# Fitting a minibinder to an integron gene cassette protein

A surface that mixes aromatic rings with polar and charged groups poses a chemical problem: a partner must shield the rings from water without stranding the groups that need hydrogen bonds. This site on an integron gene cassette protein presents such a mixture, across helices, strands and loops, to a 72-residue minibinder. All structures here are computed, so every effect on binding is a prediction rather than a measurement.

Target sequence: MDSRAFTKLIEFLEKVLAIKGSIAHGSEESENWWVKFTIDTTHHLAWHTVQELGHVLNYLSLEERLPTSFYPVSPPPYMNGGPNDFLSWVIECENTEFRPGTCAEWLEGRLPRPVNDTSMWEID

Starting binder: QRRETVELPNGDTVEVIVTRETVGDTVIDDFLFFFPGKKRPFVFRFKMIEPEGEYELKDILQLVVDILEKLQ

Predicted structure:
Amino acid sequence: MDSRAFTKLIEFLEKVLAIKGSIAHGSEESENWWVKFTIDTTHHLAWHTVQELGHVLNYLSLEERLPTSFYPVSPPPYMNGGPNDFLSWVIECENTEFRPGTCAEWLEGRLPRPVNDTSMWEID
Amino acid sequence: QRRETVELPNGDTVEVIVTRETVGDTVIDDFLFFFPGKKRPFVFRFKMIEPEGEYELKDILQLVVDILEKLQ
């Protein structure tokens, strides 16, 4: 998958206040694509960021049979006593016909910046 | 794939779906935890790469809870 296919998704994730650092991306030819990034666990919106991304990418994905997953990664087999230090998060898709740009549109359709205003999340 | 219900120490129940996958030579256990939301549900996903031996689902759930508590 051409690196340019990730531009829209990377630009969206860069707008998310609790996401810090550079955003890595990759793909295995016709098998998958992924993006990897860090969520700042000390940021006051970190929890809401995880909830919103999990709702769209895991929960709605299950409901609508989308091939996305969103999960943290750490050294195997478990997150040891240092998950705050090295916790990375991955958005992964095992169907390359579902493009990273389409994933970005799904996320943006929820909110332009999904965690800069949590009032709707707590009221709902 | 297996489906279980796990009870948290506070009495809340969490539904869990566990799927074991093999990607190349790598074994992955893919956990889906369905947490009851205040207004809407959410799914927390956790992948364990190259699990060693047997584990108890309650221990994996506790690890997930520990992660979530650090985010709050």
């Amino acid at each position: 998958m051409d690196s340019r296919a990730f531009t829209k998704l990377i630009e969206f994730l860069e707008k998310v206040l609790a996401i810090k650092g550079s955003i890595a991306h990759g793909s295995e030819e016709s098998e998958n694509w992924w993006v990897k990034f860090t969520i700042d666990t000390t940021h006051h919106l970190a929890w809401h960021t995880v909830q919103e991304l999990g709702h769209v990418l895991n929960y709605l994905s299950l409901e609508e049979r989308l091939p996305t997953s969103f999960y943290p990664v750490s050294p195997p087999p478990y997150m040891n006593g240092g998950p705050n230090d090295f916790l990375s998060w991955v958005i992964e898709c095992e169907n390359t016909e579902f493009r990273p740009g389409t994933c970005a549109e799904w996320l943006e359709g929820r909110l332009p910046r999904p965690v800069n205003d949590t009032s709707m999340w707590e009221i709902d | 794939q297996r489906r279980e219900t796990v009870e948290l120490p506070n009495g809340d129940t969490v539904e869990v779906i566990v799927t074991r996958e093999t990607v190349g030579d790598t074994v992955i256990d893919d956990f889906l935890f369905f947490f009851p939301g205040k207004k809407r549900p959410f799914v927390f996903r956790f992948k364990m790469i190259e699990p060693e031996g047997e584990y108890e689902l309650k221990d994996i759930l506790q690890l997930v809870v520990d992660i979530l508590e650090k985010l709050q």

Each mutant is made from the running best and compared with it. Mutations are always in the binder, and target residues are labelled as such.

## R40L, R45L and Q72H

R40, in a loop, forms a salt bridge with target E52. R45, on the fourth strand, lies against target S69 and Y71, and the terminal Q72 touches target W47. Replacing all three is predicted to weaken binding. No reliable pose emerges, and the loss cannot be assigned to one mutation.

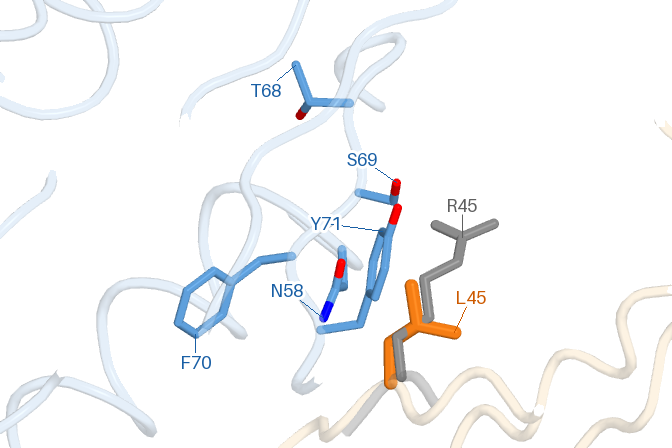
R45L near target S69 and Y71, with the old side chain gray, the new one orange and target residues blue. Dashes in these pictures mark polar contacts in a single prediction; the text follows the consensus of the predictions, so the two can differ.

## R45Q

Here only the arginine against target S69 and Y71 changes. Predicted affinity is probably lower, and the binder's placement becomes uncertain. Arginine's long chain and flat, charged tip may suit the tyrosine ring better than glutamine does.

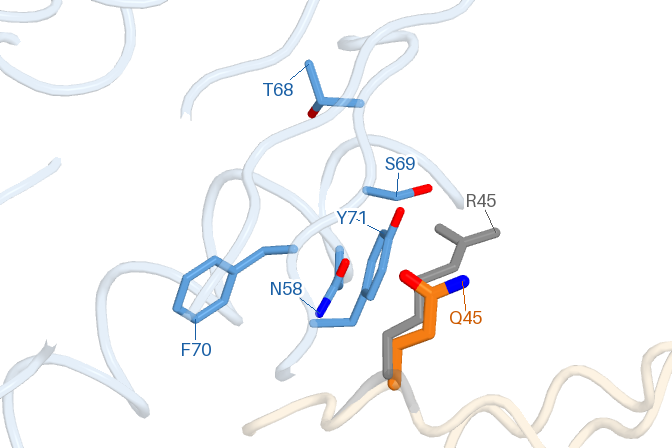
R45Q beside target N58, S69 and Y71.

## G37R

G37 sits in a loop with no lasting target contact. Arginine here is predicted to strengthen binding, and the mutant becomes the running best. R37 hydrogen-bonds to target Q51 and pairs with target E52, suggesting that a long, positive side chain exploits polar partners beyond glycine's reach.

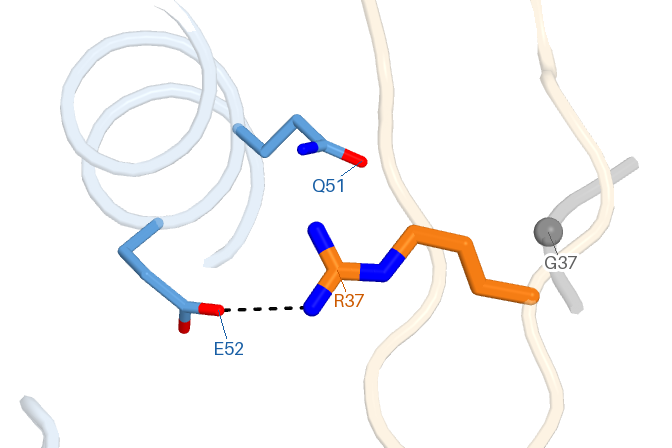
G37R with target Q51 and E52.

## F42T, I67F and L68F

F42, on the fourth strand, rests on target W47, V50, Q51 and G54. In the binder's helix, I67 grazes target L87 and L68 meets target W47. Predicted affinity is about the same, so the running best stands. T42 hydrogen-bonds to the backbone of target Q51 and H55, F67 reaches target P83, and F68 keeps the tryptophan contact. These gains may offset lost hydrophobic packing.

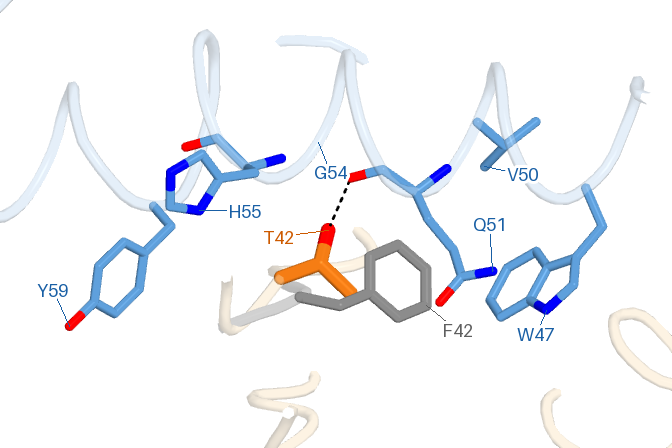
F42T among target W47, V50, Q51, G54 and H55.

## V43N and Q72L

V43, on the fourth strand, nestles against target N58 and Y59, with a backbone hydrogen bond to N58. Q72 touches target W47. The mutant is a far poorer predicted binder, without a dependable pose. Polar asparagine may fit valine's place badly, although Q72L could also contribute.

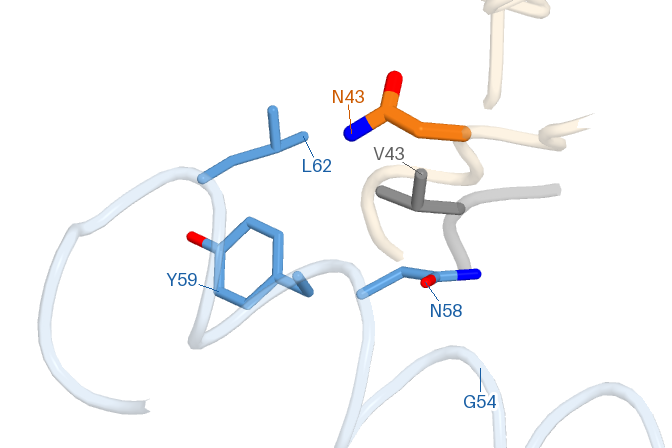
V43N near target N58, Y59 and L62.

## L32Q, F42Y and L71M

L32, on the third strand, contacts target L62, while F42 lies on the target helix around Q51. The helical L71 touches target T41, W47, V50 and W89. The modelled interface deteriorates. Q32 scarcely reaches its partner, Y42 leaves target W47 and V50, and M71 keeps only target W47. Thinner hydrophobic packing is the likely cost.

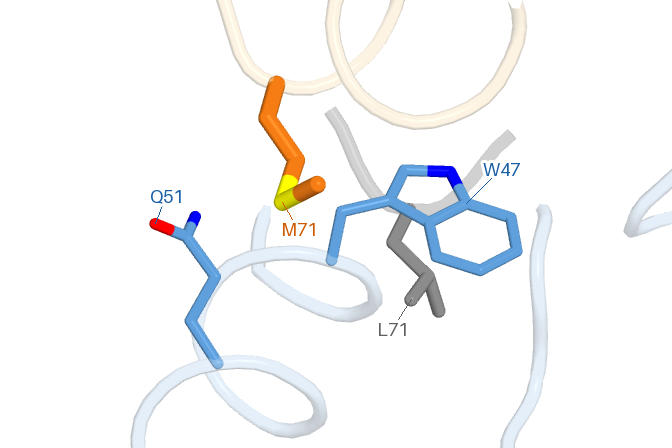
L71M near target W47 and Q51, with the old binder laid onto the new pose.

## R37N, R40N and V43P

Both loop arginines pair with target E52, and the V43 backbone bonds to target N58. Predicted affinity is much lower, and no convincing pose remains. Asparagine cannot form salt bridges, and proline lacks a backbone NH, so several losses may combine.

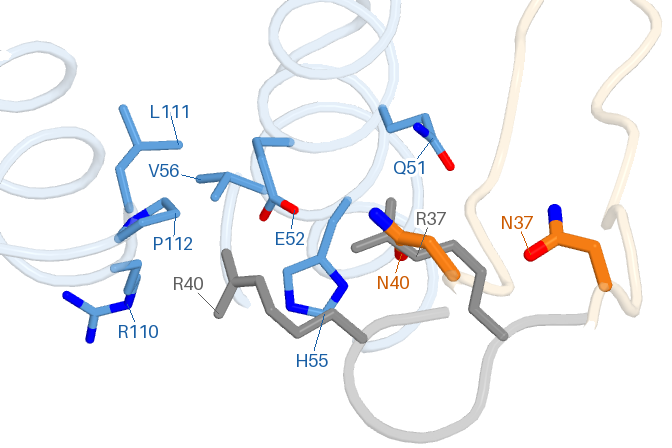
R40N and R37N near target Q51, E52 and R110, with the mutant laid onto the earlier pose.

## R45G, K47I and K70L

R45 and its strand neighbour K47 both lean on target Y71, and K47 pairs with target E92. The helical K70 hydrogen-bonds to target N84. These mutations are predicted to weaken binding. The pose shifts, G45 barely meets the target and I47 loses contact, while L70 packs against target T41, P83 and N84. Stripping the strand of its long, basic side chains may be responsible.

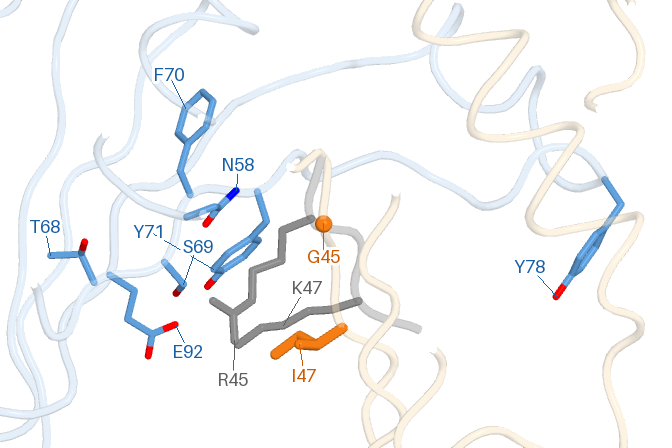
R45G and K47I opposite target S69, Y71 and E92.

## P41W, K47T and Q72I

The loop residue P41 touches target Y59 and bonds through its backbone to target H55. K47 meets target Y71 and E92, and Q72 meets target W47. The result is a far poorer predicted binder that finds no trustworthy pose. Tryptophan's bulk or the lost salt bridge could each matter.

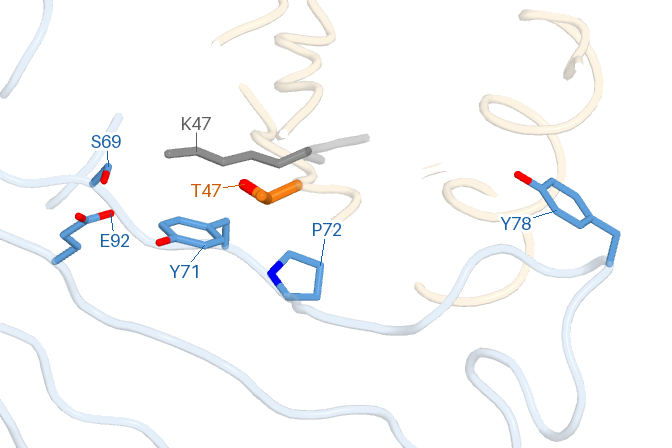
K47T near target Y71 and E92.

## V43E

Only the valine against target N58 and Y59 changes. The modelled interface deteriorates sharply. E43 hydrogen-bonds to target H55, but the pose shifts, the backbone bond to target N58 disappears, and R37 loses its salt bridge. A charged side chain apparently cannot occupy valine's place.

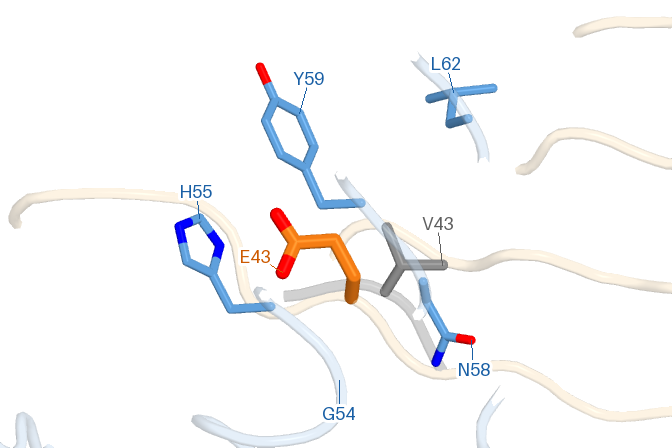
V43E among target H55, N58 and Y59.

## V43L

Leucine adds one carbon to the same valine, beside target N58 and Y59. Predicted affinity is lower. L43 keeps both neighbours and reaches target L62, yet the backbone bond to target N58 and R37's polar contacts vanish. Hydrophobicity alone seems insufficient: compact, beta-branched valine may hold the strand at the proper distance.

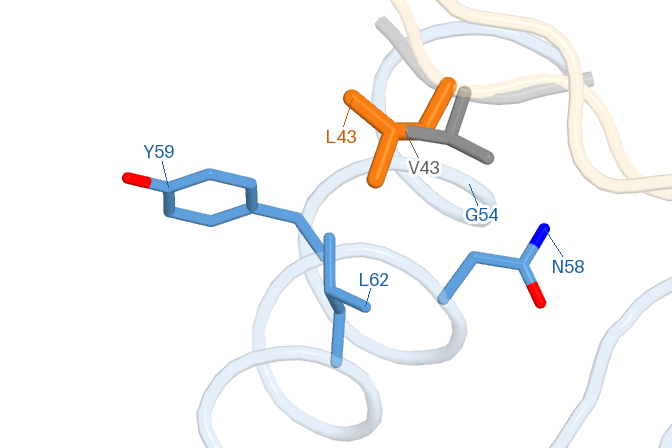
V43L against target N58, Y59 and L62.

## L63F and K70L

In the helix, L63 has no persistent target contact, while K70 hydrogen-bonds to target N84. The pair is predicted to strengthen binding and is carried forward. F63 settles on target P77 and P83, and L70 also meets P83. Covering these nonpolar proline rings plausibly helps, as may new backbone bonds from K39 and R40 to target E122.

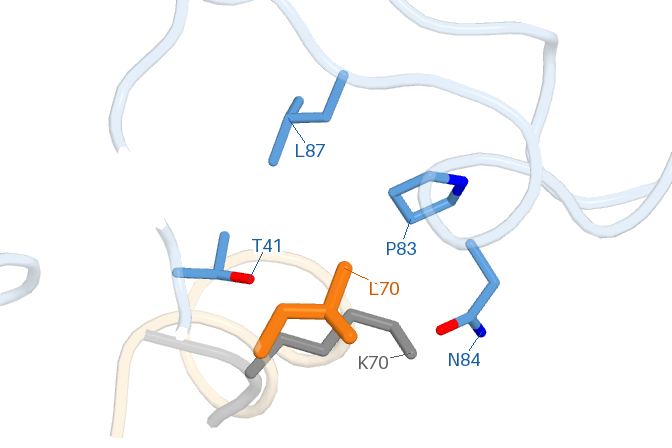
K70L near target T41, P83 and N84.

## F44V and F63Y

F44, on the fourth strand, lies against target P72 and W89, and F63 covers target P77 and P83. Predicted affinity hardly changes, and neither mutation is kept. V44 loses contact, whereas Y63 retains both prolines and hydrogen-bonds to target S74. The effects may cancel, or both may be small.

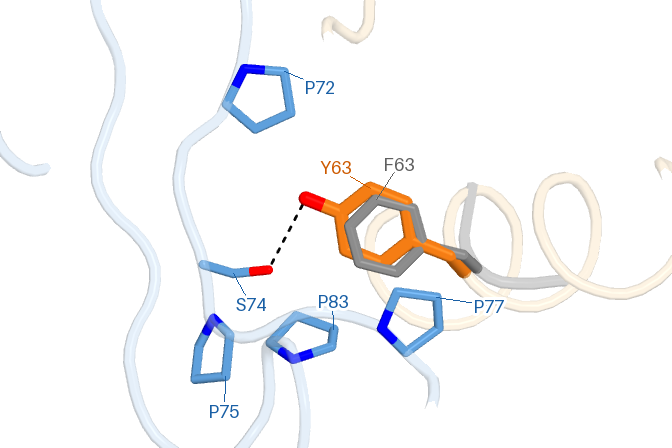
F63Y beside target S74, P77 and P83.

## D12E, E50H, V65I and E69D

None of these residues, two on strands and two in the helix, steadily touches the target. The modelled interface improves, giving a new running best. The replacements make no steady contact either. Elsewhere, F35 meets target W47 and V43 gains a backbone bond to target G54, while R37 loses its partners. Any benefit appears indirect, and the contacts do not identify its source.

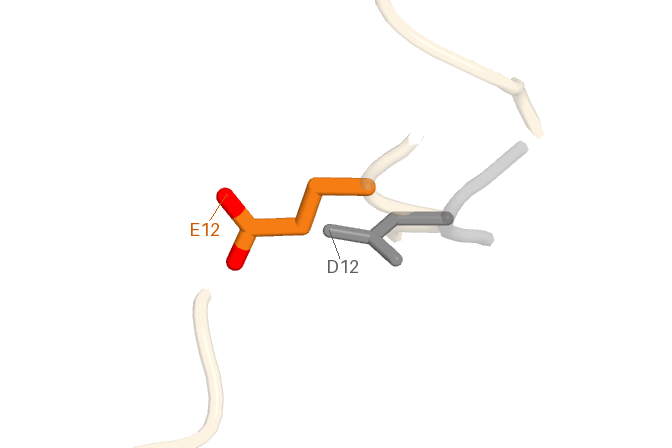
D12E, with no target residue close enough to draw.

## V43P and F63L

V43 now makes backbone bonds to target G54 and N58, and F63 touches target S74, P77, Y78 and P83. This mutant is predicted to weaken binding greatly. P43 loses both bonds and packs only on target H55, while L63 keeps just the prolines. Proline's missing NH and constrained backbone are likely culprits, though F63L is not tested separately.

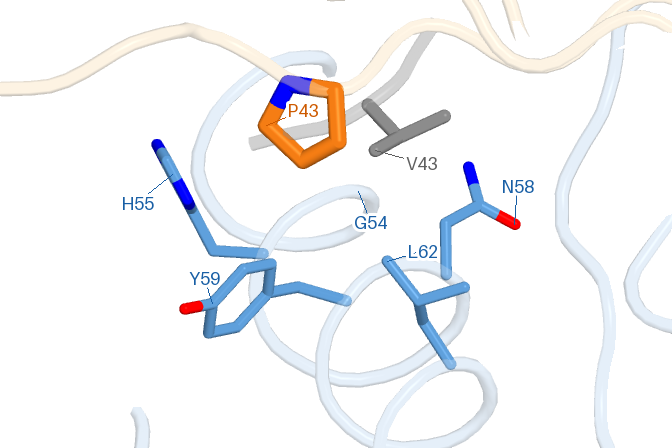
V43P near target G54, H55 and N58.

## T13I, L57P and V64A

T13, on the second strand, and the helical L57 and V64 all lack stable target contacts. Predicted affinity is higher, and all three mutations are kept. The new residues also stay clear of the target, but I67 gains target P72 and W89. The helix may sit differently, though the cause is unresolved.

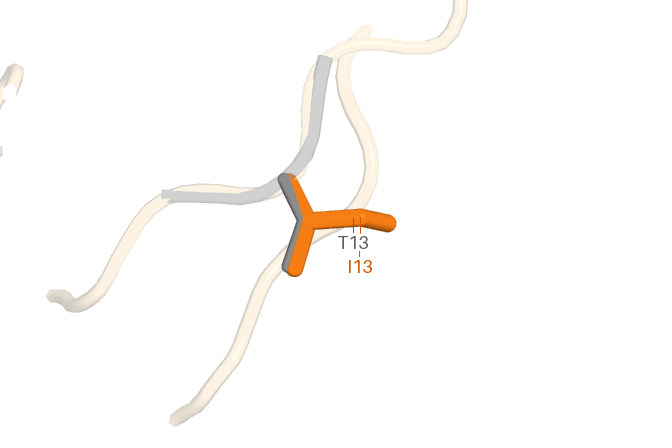
T13I, with the old binder laid onto the new pose and no target residue close enough to draw.

## F35Y and K38Q

F35, on the third strand, touches target W47, and the loop residue K38 touches target D124. The modelled interface is about as good as before, so the running best stays. Y35 preserves the aromatic contact and Q38 lets go, suggesting that the lysine contributes little.

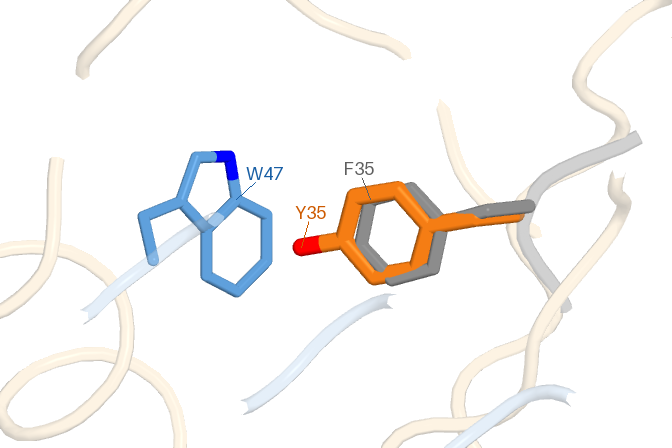
F35Y against target W47.

## F34K, R37N and V43K

F34, on the third strand, shares target L62 with V43, which also bonds to target G54 and N58. R37 now has no steady partner. Predicted affinity is far lower, with no credible pose. Placing lysines against a hydrophobic patch is a likely cause.

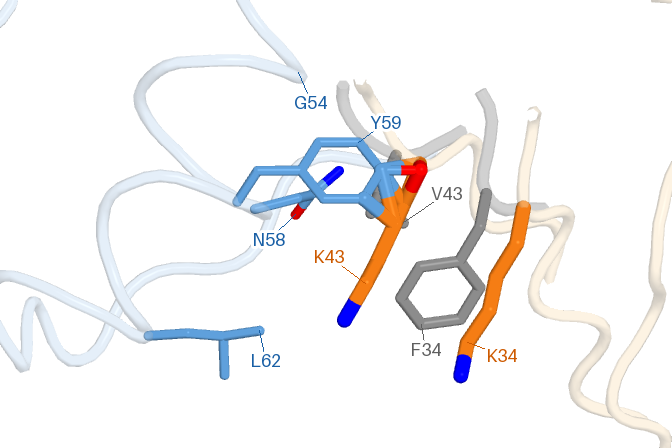
V43K and F34K near target N58, Y59 and L62.

## K38S, Y55F and F63I

K38 touches target D124, while the loop residue Y55 and, by now, F63 lack steady contacts. The mutant is an equivalent predicted binder and is not adopted. S38 grazes target D124, F55 stays away, and I63 finds target F86 as I67 loses several partners. Gains and losses may balance.

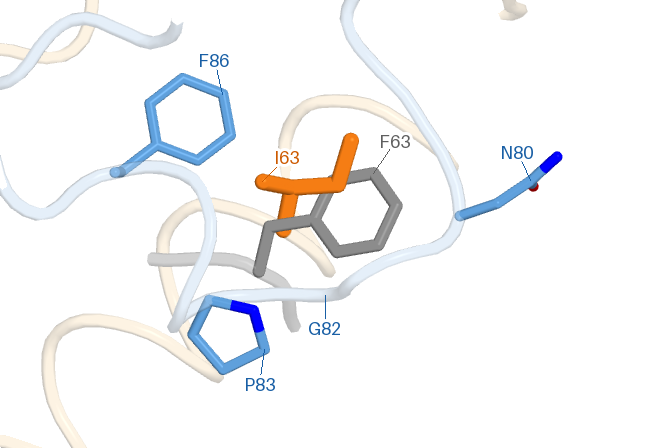
F63I near target P83 and F86.

## The resulting design

The best design overall carries D12E, T13I, G37R, E50H, L57P, L63F, V64A, V65I, E69D and K70L. It is a far better predicted binder than the start, with a confidently modelled interface.

Final binder: QRRETVELPNGEIVEVIVTRETVGDTVIDDFLFFFPRKKRPFVFRFKMIHPEGEYEPKDILQFAIDILDLLQ

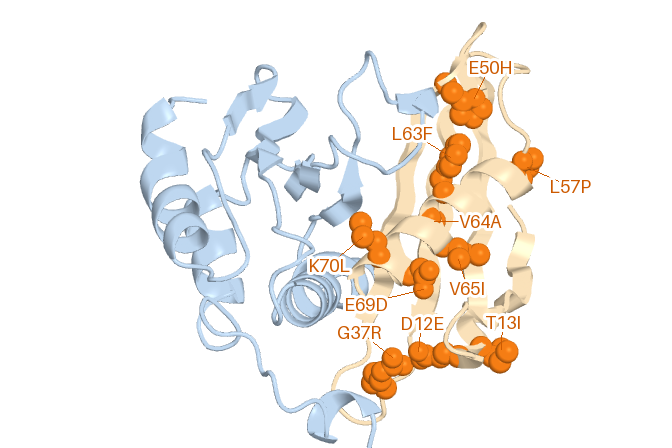
The final complex, with the target pale blue, the binder pale orange and changed side chains as orange spheres.

## What the predictions favor

The predictions favor a binder whose fourth strand lies close against the target. Valine is preferred at position 43, packing on target N58, Y59 and L62 and leaving its backbone free to bond to target G54 and N58. Leucine and glutamate each fare worse alone, and every combination placing asparagine, lysine or proline there fares far worse.

Hydrophobic side chains supply much of the remaining interface: L32 and F34 on target L62, F35, F42, L68 and L71 around target W47, and F44 and I67 on target P72 and W89. Positions 42, 44 and 63 tolerate some variation, at least in combination with other changes.

Long, basic side chains appear to suit the polar margins, with R40 at target E52, and R45 and K47 at target Y71. Arginine at 37 helps when introduced, although its contacts later fade. Above all, the predictions argue against crowding or charging position 43, and against stripping these basic residues or thinning the hydrophobic packing without compensation.